# An antibody Fv against a FeoA-like protein

The binder covers an acidic helical surface with exposed hydrophobic side chains, plus a neighbouring strand, on the ferrous iron transporter FeoA-like domain-containing protein from Sutterellaceae.

Target: MSETFTLDKAAIGNELEVVGVHAEGAPEDWEIWLEEIGFTAGEPCVVLQKAALGGDPIAVRIGVSTFALRLVEARCIEVRRRD

Starting Fv: VH: EVQLQESGPSLVKPSQTLSLTCSVTGDSVSSGAWSWIRKFPGNKLEYMGYIRKNGRTSYHPSLKSRISITRDTSKNQYYLQLNSVTTEDTATYYCARGTLIYWGQGTSVTVSS VL: DIVLTQSPATLSVTPGDSVSLSCRASQSVSFPFHWYQQKSHESPRLLIKYASQSASGIPSRFSGSGSGTDFTLSINSVETEDFGMYFCQQFYESPWTFGGGTKLEIK

Nothing here is measured; every structure and outcome is predicted. HC and LC mark the binder's heavy and light chains, each numbered sequentially, and unprefixed residues belong to the target. Each mutant is built on and compared with the template, the best design so far.

## The helix and the loops around it

HC Tyr50 hydrogen-bonds to Asp29 and touches Ile32, while HC Arg52 salt-bridges Glu28 and Glu31. Where does HC Tyr50→Gly with HC Arg52→Pro stand against the template?

Prediction: About level, so the template stays. Neither new residue holds a contact, but LC Trp96 gains a hydrogen bond to Asp29, which may compensate.

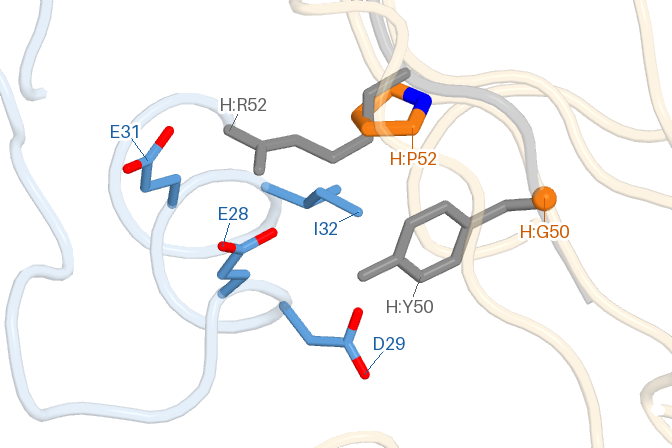
HC Arg52→Pro and HC Tyr50→Gly near Glu28, Asp29, Glu31 and Ile32, with old side chains gray, new ones orange and target residues blue. In every panel, a dashed line is a polar contact in that particular model; some don't hold up in repeat predictions, and the text doesn't count them.

HC Thr99 hydrogen-bonds to Glu36, which HC Ile101 touches. HC Thr99, LC Phe31 and LC Pro32 surround Trp33, the phenylalanine also reaching Ile37, Phe67 and Leu69. What should HC Thr99→Val, HC Ile101→Arg, LC Phe31→Leu and LC Pro32→Ile do to binding?

Prediction: Probably weaken it greatly. Glu36 gains a salt bridge from HC Arg97 but loses hydrogen bonds, and the leucine only grazes Phe67. Both losses plausibly matter.

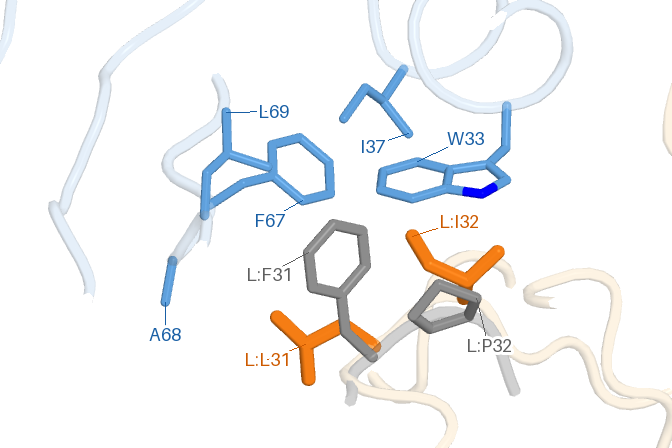
LC Phe31→Leu and LC Pro32→Ile near Trp33, Ile37 and Phe67.

LC Ser30 skims Ala68 and LC Phe91 rests on Trp33. Are LC Ser30→Asp and LC Phe91→Tyr favourable, together with HC Tyr50→Glu and HC Arg52→Tyr at the Asp29 and Glu28 contacts?

Prediction: No, strongly unfavourable. LC Asp30 pairs with Arg70 but sits near Glu73, and HC Glu50 approaches Asp29, suggesting charge repulsion.

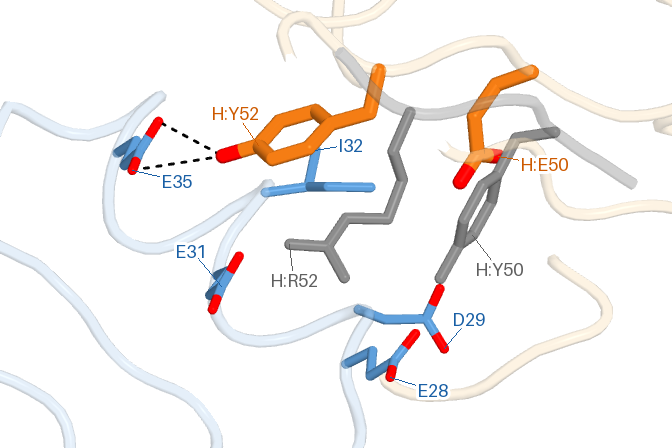
HC Arg52→Tyr and HC Tyr50→Glu near Asp29, Ile32 and Glu35.

HC Gly98 brushes Glu36 and LC Pro32 meets Trp33. How does HC Gly98→Arg with LC Pro32→Phe compare with the template?

Prediction: Far behind. No reliable binding arrangement emerges, perhaps because one or both sites lack room.

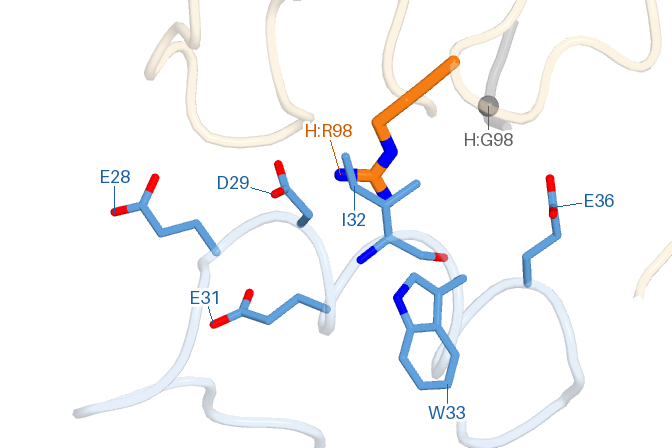
HC Gly98→Arg, overlaid on the template's pose, near Ile32, Trp33 and Glu36.

## Around Trp33 and Ile32

HC Ile101 lies against Glu36, and LC Phe91 against Trp33. How should HC Ile101→Leu and LC Phe91→Pro affect binding?

Prediction: Probably strengthen it, and this mutant becomes the template. Leucine keeps the Glu36 contact, while proline only brushes Asp29 and Trp33. LC Tyr50 now reaches Trp33 and LC Trp96 hydrogen-bonds to Asp29, so the neighbours may settle better, although LC Tyr92 loses its bond to Glu73.

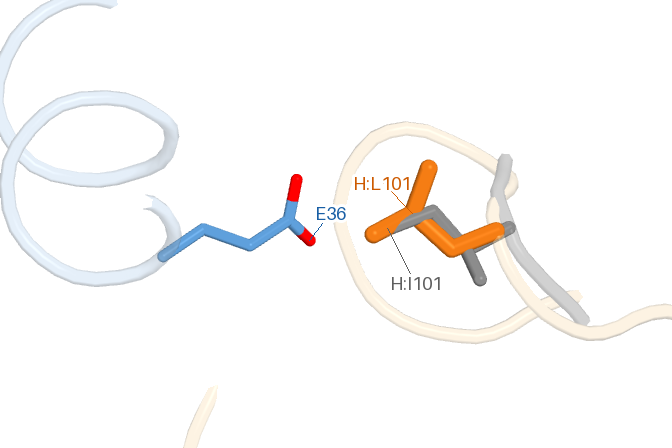
HC Ile101→Leu beside Glu36.

HC Tyr50 and HC Arg52 engage the helix's acids, LC Phe31 spans helix and strand, and LC Pro91 skims Trp33. Are HC Tyr50→Arg, HC Arg52→Ala, LC Phe31→Tyr and LC Pro91→Arg favourable?

Prediction: No, highly unfavourable. LC Arg91 pairs with Glu36, but HC Ala52 makes no salt bridges, HC Lys53 releases Glu35, and LC Tyr31 contacts only the strand. These losses probably outweigh the gain.

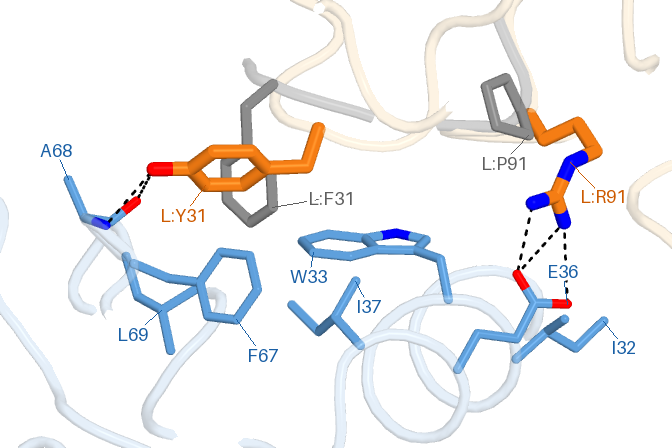
LC Phe31→Tyr and LC Pro91→Arg near Trp33, Glu36 and Phe67.

LC Pro91 grazes Asp29 and Trp33, while LC Trp96 bonds to Asp29 and covers Ile32. Where does LC Pro91→Ile with LC Trp96→Tyr stand?

Prediction: Far behind the template. Isoleucine reaches Trp33, and tyrosine keeps the Asp29 bond but leaves Ile32. HC Thr99 and HC Leu101 also lose packing, suggesting a poorer fit.

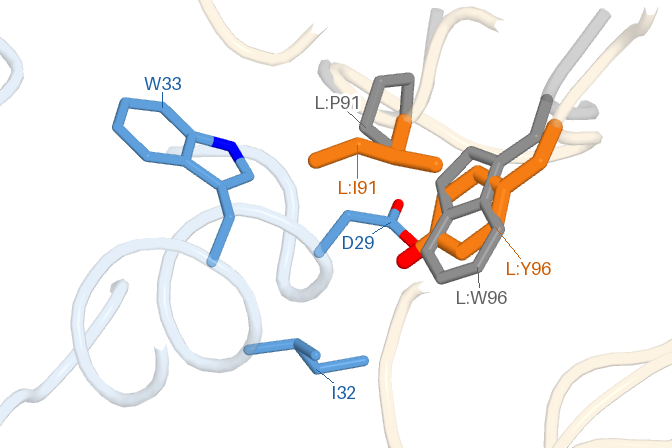
LC Trp96→Tyr and LC Pro91→Ile near Asp29, Ile32 and Trp33.

HC Ala33 touches Ile32, and LC Ser30 just reaches Glu73. What, if anything, should HC Ala33→Leu and LC Ser30→Gly do to binding?

Prediction: Probably nothing, and the template stays. Leucine still meets Ile32, apparently an adequate substitute, though HC Tyr50 loses its Asp29 bond and HC Thr99 its Trp33 contact.

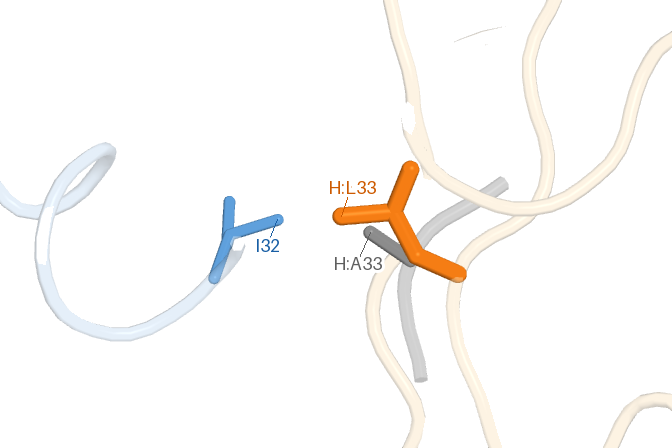
HC Ala33→Leu beside Ile32.

## The acidic side chains of the helix

HC Leu101 touches Glu36, and LC Ser94 hydrogen-bonds to Asp29 through backbone and side chain. Are HC Leu101→Lys and LC Ser94→Arg favourable?

Prediction: No, very unfavourable. Arginine salt-bridges Glu28 and Asp29, but the serine's side-chain bond disappears, lysine finds no partner and packing around Trp33 thins. Opposite charge seemingly cannot replace fit.

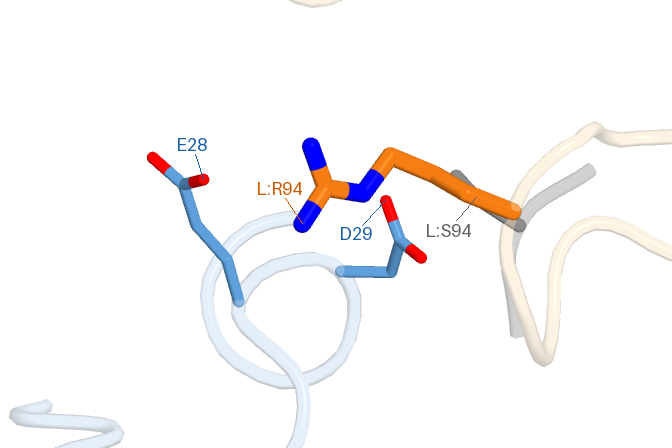
LC Ser94→Arg near Glu28 and Asp29.

HC Ala33 meets Ile32, and HC Leu101 meets Glu36. How does HC Ala33→Arg with HC Leu101→Gln compare with the template?

Prediction: Far behind. Arginine pairs with Glu36, but glutamine holds no contact, and neighbours lose interactions with Asp29, Trp33 and Glu35, possibly through crowding.

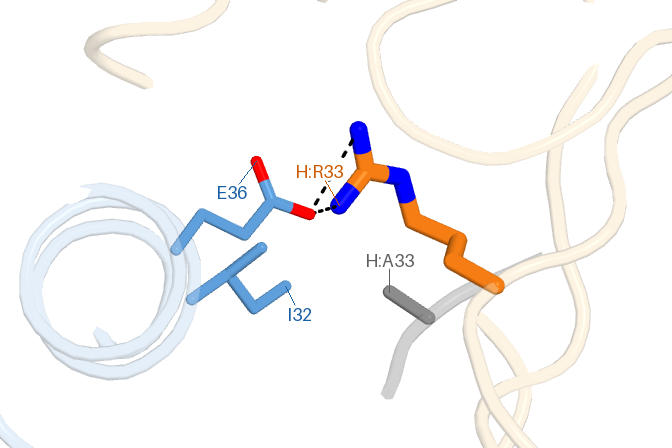
HC Ala33→Arg near Ile32 and Glu36.

HC Arg52 pairs with Glu28 and Glu31, HC Gly98 and HC Leu101 adjoin Glu36, and LC Pro32 touches Trp33. What should HC Arg52→Tyr, HC Gly98→Tyr, HC Leu101→Arg and LC Pro32→Phe do to binding?

Prediction: Probably weaken it severely. The complex cannot be placed with confidence. As when the same glycine and proline are enlarged above, excess bulk is a possible cause.

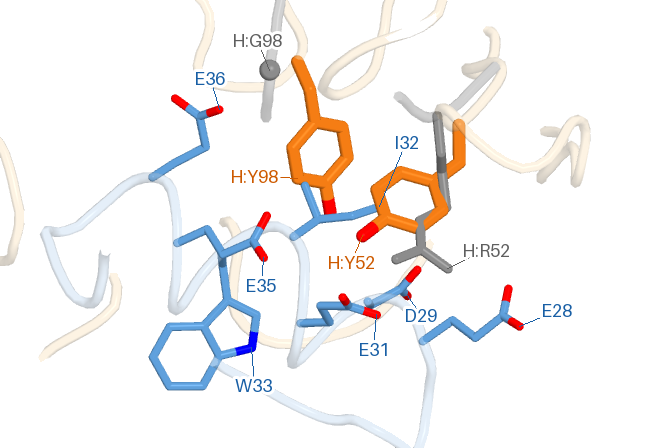
HC Arg52→Tyr and HC Gly98→Tyr near Glu28, Ile32 and Glu36.

HC Arg52, HC Thr99 and LC Ser94 all engage acids, while LC Phe31 covers the hydrophobic patch. Are HC Arg52→Thr, HC Thr99→Ile, LC Phe31→Lys and LC Ser94→Arg favourable?

Prediction: No, strongly unfavourable. Without a dependable pose, contacts cannot explain why.

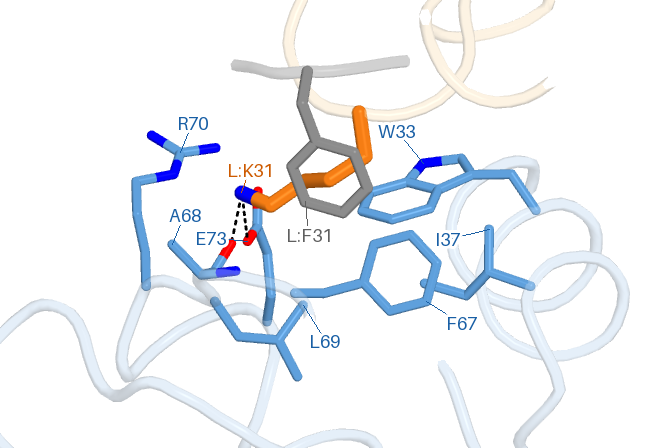
LC Phe31→Lys near Trp33, Ile37, Phe67 and Leu69.

## The rim near Pro27, Asp29 and Glu73

HC Ala33 touches Ile32 and LC Glu93 touches Pro27, whereas HC Ser31 and LC Phe33 make no lasting target contact. Where does the mutant with HC Ser31→Asn, HC Ala33→Val, LC Phe33→Leu and LC Glu93→Gln stand?

Prediction: Ahead, and it becomes the template. The mutated positions keep the same partners and HC Tyr50 loses its Asp29 bond, so contacts explain little. Valine may fit Ile32 better, or removing a negative charge may help; neither effect is isolated.

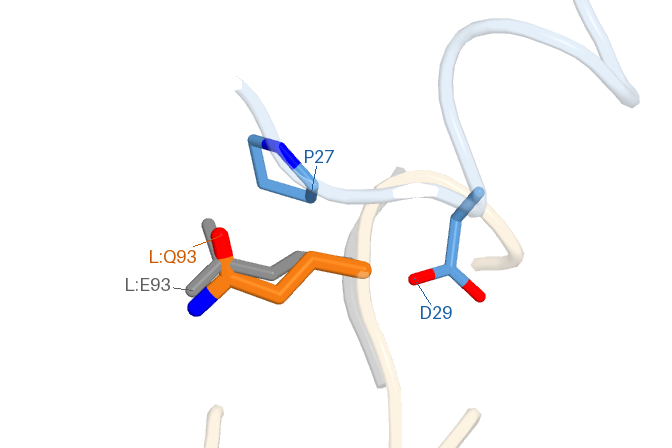
LC Glu93→Gln near Pro27 and Asp29.

HC Arg52 pairs with Glu28 and Glu31, LC Ser30 now bonds to Glu73, LC Phe31 covers the hydrophobic patch, and LC Ser94 holds Asp29. How should HC Arg52→Lys, LC Ser30→Asn, LC Phe31→Ile and LC Ser94→Arg affect binding?

Prediction: Probably weaken it. Asparagine adds a bond to Ala68's backbone and arginine pairs with Glu28, but lysine misses Glu31 and isoleucine misses Ile37 and Leu69. The reduced coverage may be responsible.

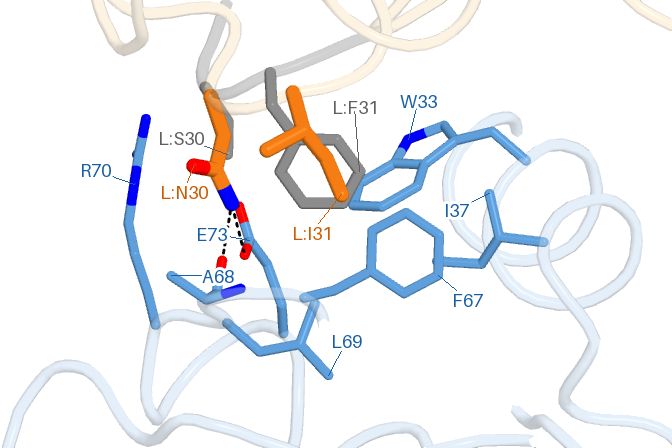
LC Phe31→Ile and LC Ser30→Asn near Trp33, Phe67 and Glu73.

HC Val33 rests on Ile32, and LC Ser94 bonds to Asp29. Are HC Val33→Glu and LC Ser94→Ile favourable?

Prediction: No, highly unfavourable. The glutamate lies near Glu36, probably repelling it, and isoleucine keeps the backbone bond to Asp29 but lacks serine's hydroxyl.

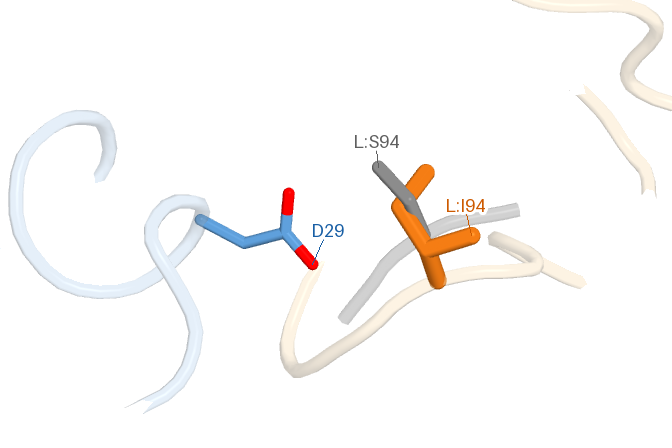
LC Ser94→Ile beside Asp29.

HC Arg56 pairs with Glu28, LC Pro91 and LC Ser94 adjoin Asp29, and LC Tyr92 lies against Trp30 and Trp33. Where do HC Arg56→Thr, LC Pro91→Glu, LC Tyr92→Phe and LC Ser94→Gly leave the design?

Prediction: Far behind the template, with no trustworthy pose. A more negative binder with fewer hydrogen-bond donors may suit this acidic surface poorly.

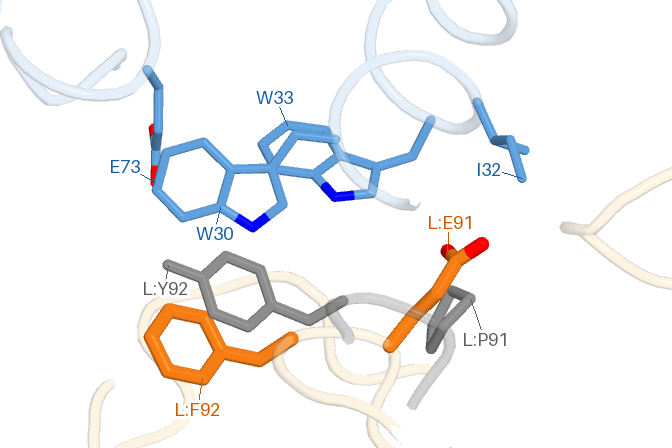
LC Tyr92→Phe and LC Pro91→Glu, overlaid on the template's pose, near Trp30, Trp33 and Glu73.

## The whole interface

The best design, predicted to be far better than the start, carries HC Ser31→Asn, HC Ala33→Val, HC Ile101→Leu, LC Phe33→Leu, LC Phe91→Pro and LC Glu93→Gln.

Its sequence: VH: EVQLQESGPSLVKPSQTLSLTCSVTGDSVSNGVWSWIRKFPGNKLEYMGYIRKNGRTSYHPSLKSRISITRDTSKNQYYLQLNSVTTEDTATYYCARGTLLYWGQGTSVTVSS VL: DIVLTQSPATLSVTPGDSVSLSCRASQSVSFPLHWYQQKSHESPRLLIKYASQSASGIPSRFSGSGSGTDFTLSINSVETEDFGMYFCQQPYQSPWTFGGGTKLEIK

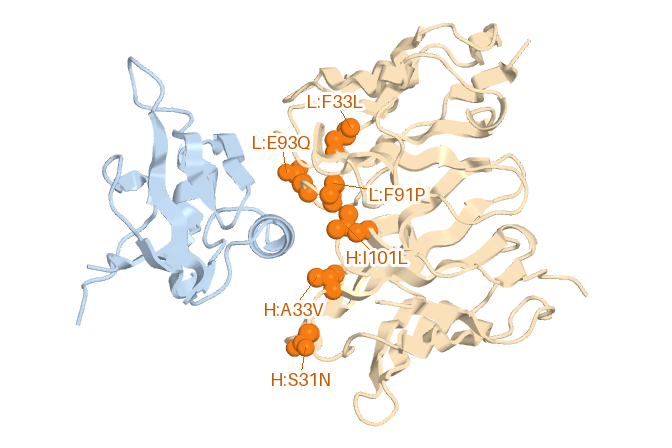
The final complex, with the target pale blue, the binder pale orange and side chains that differ from the start as orange spheres.

What does this target want from a binder? Because mutations come in groups, preferences at single positions are inferences. The predictions favour aromatic cover, with LC Phe31 across Trp33, Ile37, Phe67 and Leu69, LC Tyr92 on Trp30 and Trp33, and LC Trp96 on Ile32. They also favour modest nonpolar side chains at HC 33, HC 101 and LC 91.

Among the acids, they favour neutral hydrogen-bond donors: HC Thr99 and LC Tyr50 for Glu36, and LC Ser94 and LC Trp96 for Asp29. HC Arg52, HC Lys53 and HC Arg56 supply salt bridges, although one mutant loses HC Arg52 without net cost. The predictions disfavour combinations that put acids beside the target's acids, enlarge HC Gly98 and LC Pro32, or trade close packing and hydrogen bonds for extra arginine or lysine.